The target is a HicA-family toxin, or possibly one domain of it, from a toxin-antitoxin system of Anaerococcus. Its binding site spans strands, their adjoining loops and a helix, and the binder is an antibody Fv. Every structure and outcome here is a computed prediction, untested by experiment.

Target sequence: MTNDTIYGTIIAGGEKYLTKKDKLIKKMKTNPNNISPDEIEKVLEWEGFERRKSNAGSHKVFKRKSDGKVFNLVLARNPVKKYQVEDLLKILDGED

Starting design: VH: QVQLQQSGAELVRPGTSVKMSCKAAGYHFEHYPNGWIKQRPGHGLEWIGDIFLVEGKINYNEKFKVKATLTADTSSVTAYMQLSSLTSEDSAIYYCTREDPSLRRYWGQGTLVTVSA VL: DIVMTQSPSSLAMSVGQKVTLSCKSSQSLSDDDGDDAWVAWYQQKPGQSPKMLVYFLSNRNSGVPDRFIGSGSGTDFTLTISSVQAEDLADYFCQQYYSSTLTFGAGTKLELK

Folding the sequences together gives this model.
Amino acid sequence: MTNDTIYGTIIAGGEKYLTKKDKLIKKMKTNPNNISPDEIEKVLEWEGFERRKSNAGSHKVFKRKSDGKVFNLVLARNPVKKYQVEDLLKILDGED
Amino acid sequence: QVQLQQSGAELVRPGTSVKMSCKAAGYHFEHYPNGWIKQRPGHGLEWIGDIFLVEGKINYNEKFKVKATLTADTSSVTAYMQLSSLTSEDSAIYYCTREDPSLRRYWGQGTLVTVSA
Amino acid sequence: DIVMTQSPSSLAMSVGQKVTLSCKSSQSLSDDDGDDAWVAWYQQKPGQSPKMLVYFLSNRNSGVPDRFIGSGSGTDFTLTISSVQAEDLADYFCQQYYSSTLTFGAGTKLELK
Repeated sequence: MTNDTIYGTIIAGGEKYLTKKDKLIKKMKTNPNNISPDEIEKVLEWEGFERRKSNAGSHKVFKRKSDGKVFNLVLARNPVKKYQVEDLLKILDGED
Repeated sequence: QVQLQQSGAELVRPGTSVKMSCKAAGYHFEHYPNGWIKQRPGHGLEWIGDIFLVEGKINYNEKFKVKATLTADTSSVTAYMQLSSLTSEDSAIYYCTREDPSLRRYWGQGTLVTVSA
Repeated sequence: DIVMTQSPSSLAMSVGQKVTLSCKSSQSLSDDDGDDAWVAWYQQKPGQSPKMLVYFLSNRNSGVPDRFIGSGSGTDFTLTISSVQAEDLADYFCQQYYSSTLTFGAGTKLELK
């Protein structure tokens, strides 16, 4: 499922249920200054990105094999800087 | 789309300095590294360094650390490179570049510097 | 610094032929599984700035035709043009970004007969 702005899943029986991924993406959109490196990496994993290993240790680069998209997580801090959260959201939304 | 507009060609004398500019358009300036690359016939492409304002980092190729000074002005959305103590070896085309969050690289049109007595 | 060695230095080909450009690095640029490498390829047409064709070994940049194929592993990398077109007349450069000090190959000039 592509990154939809509001929901990932609707459960039979008439009640809405957001997946863990959908909740975290919502948090990224509403509170981008309070996202941990672990939260970013979980979203990347749930979106199908795999971390690429490097001897340089200077990059945390993630690639999604299904479409080849790449995301570089620069200077993993806690919390992650807002611009990186916003950049990931753009990539998930299909923006270049 | 990232677009980079570089300042015009420079004809300068040995021993002087030159400062060139690179204005970014259509994208947040301070959030991505702004780099510089030298191209001479017979010497290929040489990375000079980059400036990454949001992270407070300036990285230089050791070969250019004395020759080049990188600065930027966020209010004018412009990166600058100054070359000092010019010699004929500094005659080249200098490209400004930007990296995006997917590690793609975009190039300006280049600034030709000619050092002549 | 990681040395990038390109071969051949120049090449003349006819439209429709397959072209393979070689780039060798002084140390491995691959990740552990060998699917990816820290290599990019650029095209520079006469009078123009370089344009990125391929990044991270095999990812084609936006708008790059399918005939441009990046591949390789370890220290050995290739850019293949499966069926050369007249518009492909250019210099081609490989670049590593495994190291924080970026380095480029010396280039391959592609000429058309």

Numbering runs sequentially along each chain. At the start, heavy-chain CDR-H3 lies along the target strand from Val70 to Asn72, and CDR-H1 meets helical target residues Tyr83 and Asp87. Light-chain aspartates face target Arg52, Lys53, Lys63 and Lys65. Each step modifies the best design so far, called the parent.

## Step 1

Predicted affinity following heavy-chain p.Tyr32His/p.Pro101Val/p.Ser102Ile turns out far lower. In the parent, heavy-chain Tyr32 hydrogen-bonds to target Asp87, Pro101 pairs its backbone with target Asn72, and Ser102 bonds to the target Val70 backbone. The variant cannot be placed reliably, so no single substitution can be blamed. The parent stays.

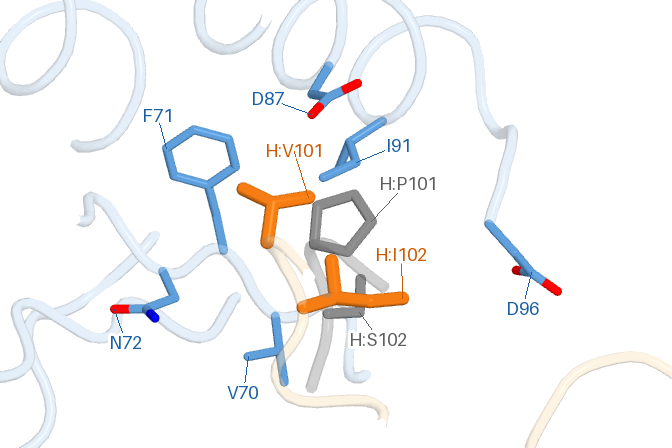
Heavy-chain p.Pro101Val/p.Ser102Ile with target Val70, Phe71, Asn72 and Asp87, showing old side chains in gray, new ones in orange and target residues in blue. Throughout, dashed lines are the polar contacts of just the one model drawn; the discussion ignores those that don't recur across predictions.

## Step 2

With heavy-chain p.Phe52Tyr and light-chain p.Trp38Tyr, the binder likely ranks above the parent. Light-chain Trp38 rested against target Ser54 and Val61; tyrosine touches Ser54 and Asn55 and hydrogen-bonds to the backbone of Lys53 and Asn55. Heavy-chain Tyr52 only grazes target Val74, which phenylalanine contacted more fully. The new loop bonds may explain the gain, though neither substitution is isolated. Both carry forward.

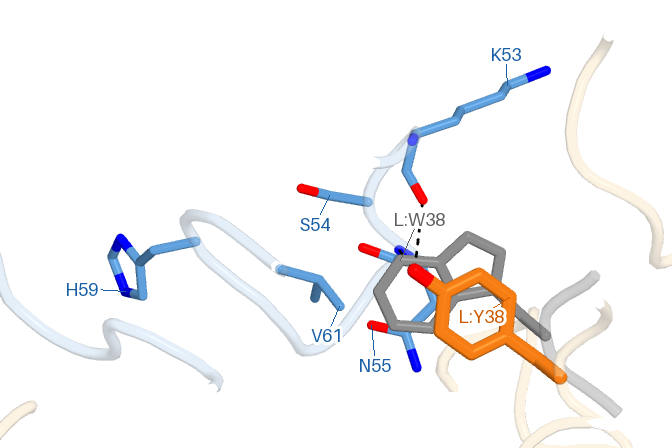
Light-chain p.Trp38Tyr with target Lys53, Ser54, Asn55 and Val61.

## Step 3

As a result of light-chain p.Asp36Ile, much predicted affinity is lost. Aspartate formed salt bridges with target Arg52 and Lys63. Isoleucine touches both but cannot balance their charge, and a new bridge from light-chain Asp35 to target Arg52 apparently fails to compensate. Aspartate is kept.

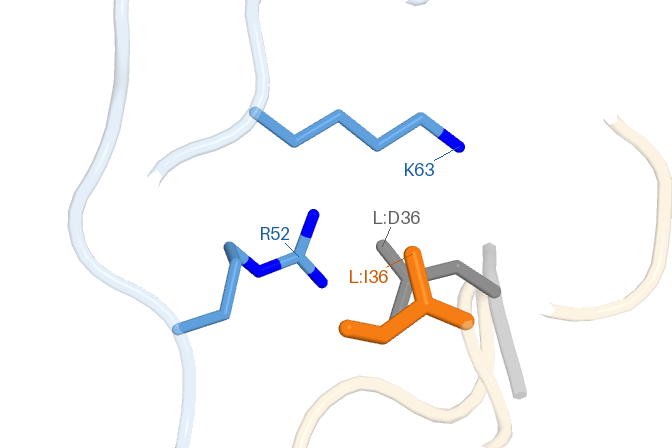
Light-chain p.Asp36Ile with target Arg52 and Lys63.

## Step 4

Modelled affinity following light-chain p.Asp31Asn/p.Tyr38Val turns out far lower. Neutral asparagine still touches target Lys53 but gives up the salt bridge to Arg52. Valine, short and nonpolar, loses tyrosine's hold on the target loop from Lys53 to Asn55. Either loss could matter, and both substitutions are dropped.

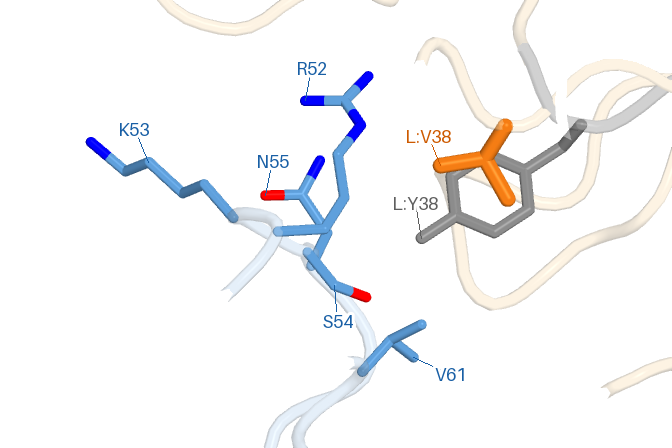
Light-chain p.Tyr38Val with target Arg52, Lys53, Ser54 and Asn55.

## Step 5

With heavy-chain p.His31Glu, the binder likely ranks alongside the parent. Histidine lay against target Tyr83, whereas glutamate meets Lys81 and Gln84. Heavy-chain Tyr32 gains contacts while light-chain Tyr38 lets go of target Asn55, so the exchanges may cancel. The parent stays.

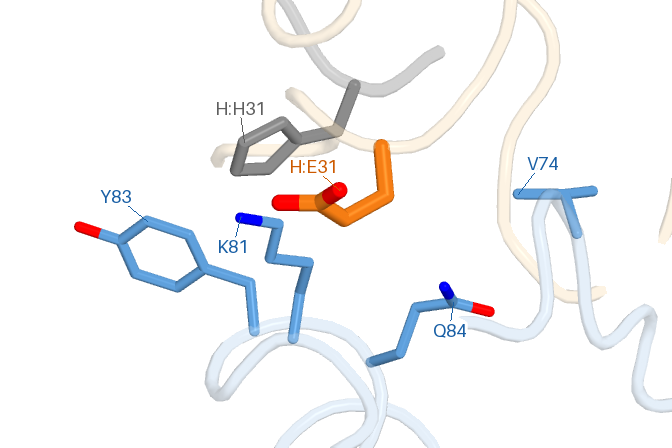
Heavy-chain p.His31Glu with target Lys81, Tyr83 and Gln84.

## Step 6

As a result of heavy-chain p.Pro101Ser, predicted affinity is gained. Serine preserves proline's contacts with target Phe71 and Asp87 and its backbone pairing with Asn72, and adds hydrogen bonds to Gln84 and Asp87. A small hydroxyl side chain seems well suited to this spot between strand and helix. This lone substitution carries forward.

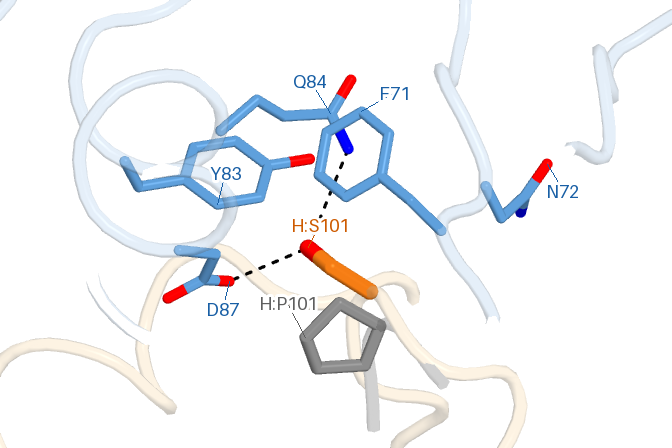
Heavy-chain p.Pro101Ser with target Phe71, Asn72, Gln84 and Asp87.

## Step 7

Computed affinity following heavy-chain p.Val54Gln and light-chain p.Tyr98Leu turns out essentially unchanged. Glutamine touches target Lys81 as valine did. Leucine stays against target Asn55 but loses tyrosine's Ser54 contact and backbone bonds to Asn55 and Ala56, which suggests these are dispensable. Neither substitution is adopted.

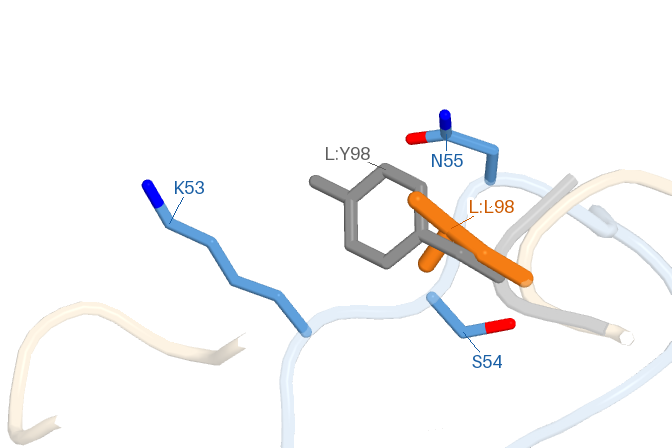
Light-chain p.Tyr98Leu with target Lys53, Ser54 and Asn55.

## Step 8

With heavy-chain p.Ser102Phe and light-chain p.Gln27Ser, the binder likely ranks below the parent. Phenylalanine trades serine's hydrogen bond to the target Val70 backbone for contact with Asp87 and Ile91. Light-chain Gln27 had only brushed target Asn55, and its replacement makes no lasting contact. The heavy-chain change is the likelier cause, though unproven. Both are dropped.

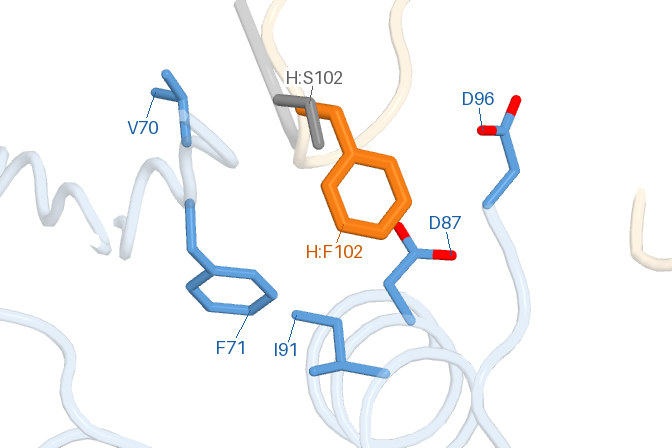
Heavy-chain p.Ser102Phe with target Val70, Asp87 and Ile91.

## Step 9

As a result of heavy-chain p.His28Gln/p.Tyr32Leu, predicted affinity is lost. Heavy-chain His28 hydrogen-bonded to target Lys90, while Tyr32 lay against target Tyr83 and bonded to Asp87. Neither replacement holds a contact, and heavy-chain Glu30 now sits near the like-charged target Glu86. CDR-H1 appears to lose much of its grip on the helix. The parent stays.

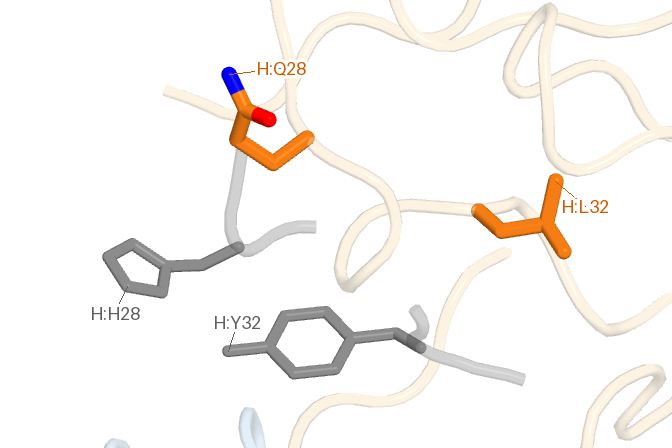
Heavy-chain p.His28Gln/p.Tyr32Leu, with the old binder laid onto the new pose and no target residue near enough to draw.

## Step 10

Expected affinity following light-chain p.Ser99Asn turns out about the same. Serine skimmed target Asn55 and Ala56. The longer asparagine settles against Asn55, but light-chain Tyr38 and Tyr98 each loosen on the same loop, perhaps offsetting it. Serine is kept.

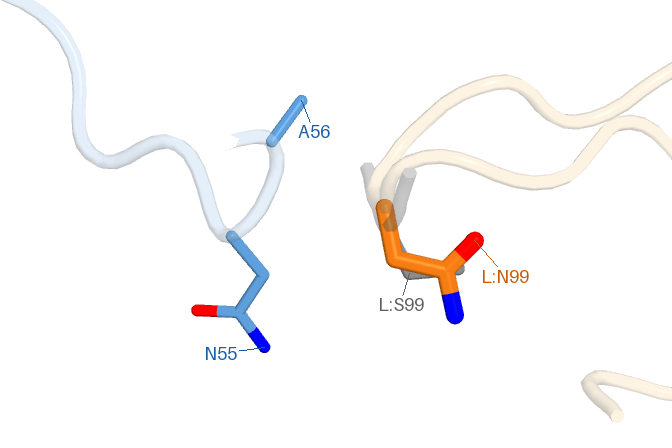
Light-chain p.Ser99Asn with target Asn55 and Ala56.

## Step 11

With heavy-chain p.Ser101Gly, the binder likely ranks far below the parent. Backbone pairing with target Asn72 survives, but the contact with Phe71 and the hydrogen bonds to Gln84 and Asp87 disappear. Smallness alone seems insufficient: the side chain does useful work, and glycine may also slacken the loop. Serine is kept.

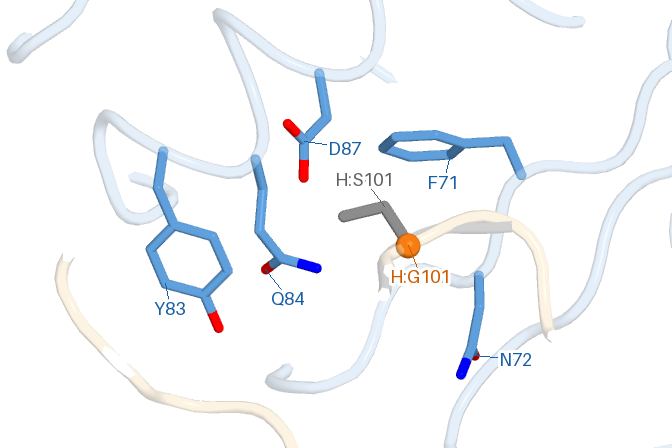
Heavy-chain p.Ser101Gly with target Phe71, Asn72, Gln84 and Asp87.

## Step 12

As a result of heavy-chain p.Lys57Pro/p.Ser101Arg and light-chain p.Asn59Gln, modelled affinity is lost. Arginine forms a salt bridge with target Asp87 and reaches Ile91 and Asp96, but gives up serine's contacts with Phe71 and Gln84. Proline loses lysine's contact with target Leu75, and glutamine touches target Gly68 without asparagine's hydrogen bond. The new bridge apparently cannot cover these combined losses, and all three are dropped.

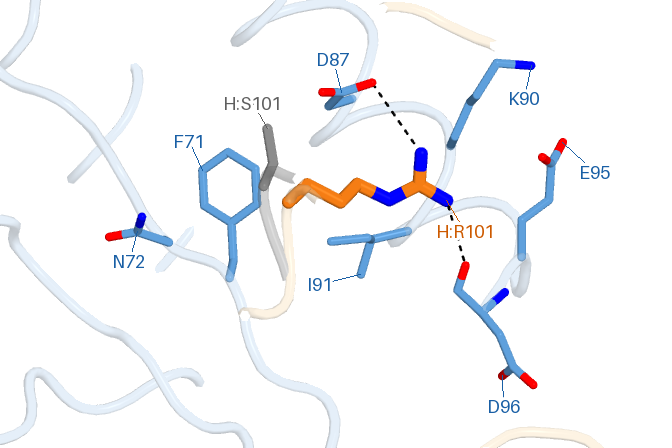
Heavy-chain p.Ser101Arg with target Phe71, Asp87, Ile91 and Asp96.

## Step 13

Predicted affinity following heavy-chain p.His31Tyr/p.Ser101Asp and light-chain p.Tyr38Ile turns out far lower. The substitutions replace residues that held target Tyr83, Asp87 and the Lys53 loop, respectively. No dependable binding position emerges, so new contacts cannot be read. Repulsion between the introduced aspartate and target Asp87 is one possible cause. The parent stays.

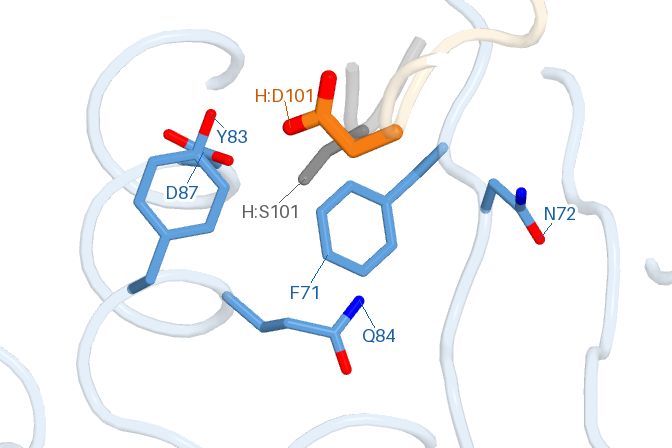
Heavy-chain p.Ser101Asp with target Phe71, Gln84 and Asp87.

## Step 14

With heavy-chain p.Asn34Arg/p.Lys57Phe and light-chain p.Tyr98Ser, the binder likely ranks above the parent. Lysine touched target Leu75; phenylalanine instead meets Ser58 and Val74, the latter a natural partner for a hydrophobic ring. Heavy-chain position 34 has no persistent target contact before or after. Light-chain Ser98 sheds tyrosine's backbone bonds and only skims target Asn55. Meanwhile heavy-chain Pro33 gains target Tyr83, and heavy-chain Ser101 adds a backbone bond to target Asp87. Credit cannot be divided, and all three substitutions carry forward.

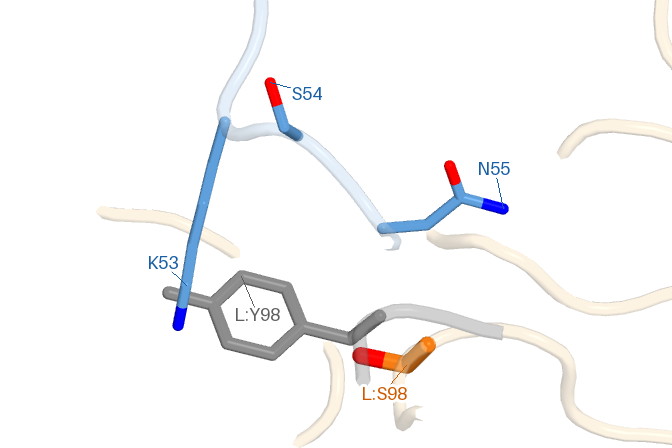
Light-chain p.Tyr98Ser with target Lys53, Ser54 and Asn55.

## Step 15

As a result of light-chain p.Gly34Arg/p.Ser99Gly, predicted affinity is neither gained nor lost. Where glycine had no regular partner, arginine forms a salt bridge with target Glu50. It also approaches the positive target Arg52, which loses its bridge to light-chain Asp31, so the charge effects may cancel. Light-chain position 99 grazes target Asn55 either way. The parent stays.

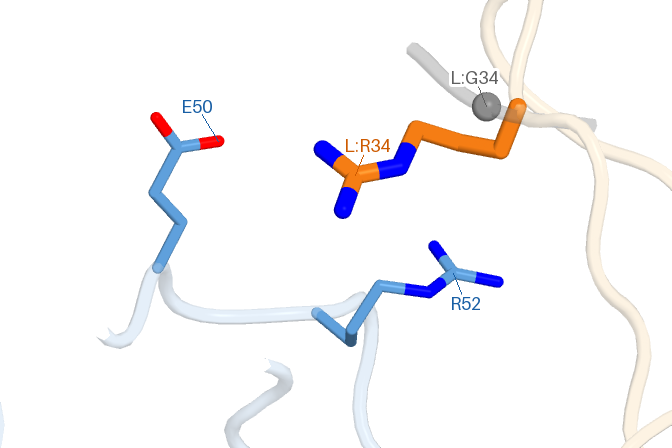
Light-chain p.Gly34Arg with target Glu50 and Arg52.

## Step 16

Computed affinity following heavy-chain p.Ser101Pro and light-chain p.Ser99Asp turns out lower. Proline retains the target Phe71 contact and Asn72 pairing, but with neither hydroxyl nor backbone NH it loses the hydrogen bonds to Gln84 and Asp87. Aspartate, like serine, merely brushes target Asn55. Step 6 points to proline as the probable cause. Both are dropped.

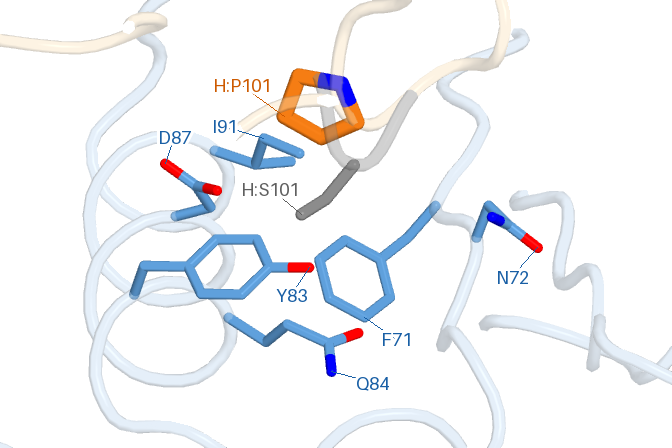
Heavy-chain p.Ser101Pro with target Phe71, Asn72, Gln84 and Asp87.

## Step 17

With heavy-chain p.Ser101Pro and light-chain p.Trp38 restored by p.Tyr38Trp, the binder likely ranks far below the parent. Proline again forfeits the bonds to target Gln84 and Asp87, now touching Ile91. Tryptophan keeps tyrosine's bond to the target Lys53 backbone and spreads over Arg52 and Ser54, but leaves Asn55. The steeper fall than in step 16 hints that tryptophan adds a cost, though its contacts do not explain why. The parent stays.

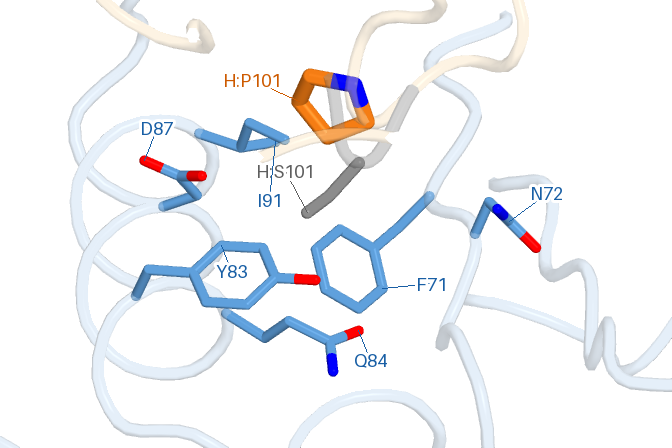
Heavy-chain p.Ser101Pro with target Phe71, Gln84, Asp87 and Ile91.

## The resulting design

The best design comes from step 14 and carries heavy-chain p.Asn34Arg/p.Phe52Tyr/p.Lys57Phe/p.Pro101Ser and light-chain p.Trp38Tyr/p.Tyr98Ser. It is predicted to bind far better than the start, with a confidently modelled interface.

Final design: VH: QVQLQQSGAELVRPGTSVKMSCKAAGYHFEHYPRGWIKQRPGHGLEWIGDIYLVEGFINYNEKFKVKATLTADTSSVTAYMQLSSLTSEDSAIYYCTREDSSLRRYWGQGTLVTVSA VL: DIVMTQSPSSLAMSVGQKVTLSCKSSQSLSDDDGDDAYVAWYQQKPGQSPKMLVYFLSNRNSGVPDRFIGSGSGTDFTLTISSVQAEDLADYFCQQYSSSTLTFGAGTKLELK

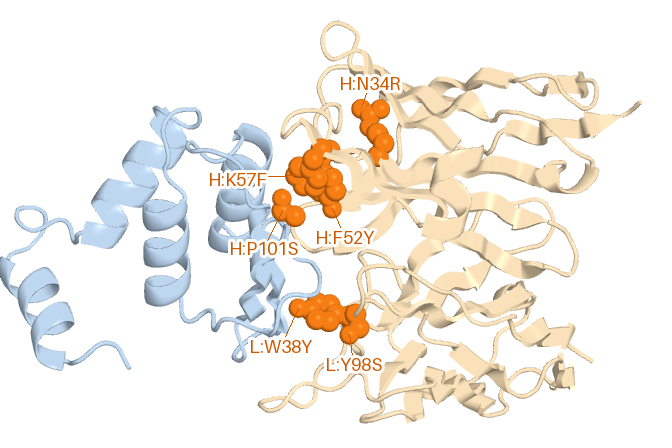
The final complex, with the target pale blue, the binder pale orange and side chains that differ from the start as orange spheres.

## What the target wants

The predictions most clearly favor a small, neutral hydrogen-bonding side chain at heavy-chain position 101, where serine bonds to target Gln84 and Asp87 while its backbone pairs with Asn72. They also favor negative charge at light-chain position 36, facing target Arg52 and Lys63.

With support only from combined substitutions, they favor light-chain Tyr38 on the target Lys53 loop, light-chain Asp31 at target Arg52, heavy-chain Tyr32 on the helix and heavy-chain Ser102 at the target Val70 backbone. Aromatic heavy-chain Tyr52 and Phe57 cover target Val74, with Tyr52 also bonding to target His59. Heavy-chain positions 31 and 54 and light-chain positions 98 and 99 appear more tolerant.

The predictions disfavor glycine or proline at heavy-chain position 101 and isoleucine at light-chain position 36. More tentatively, they disfavor aliphatic replacements for the tyrosines at heavy-chain 32 and light-chain 38, and bulky hydrophobic residues at heavy-chain 102. Across this site, added surface contact appears a poor exchange for a well-placed hydrogen bond or salt bridge.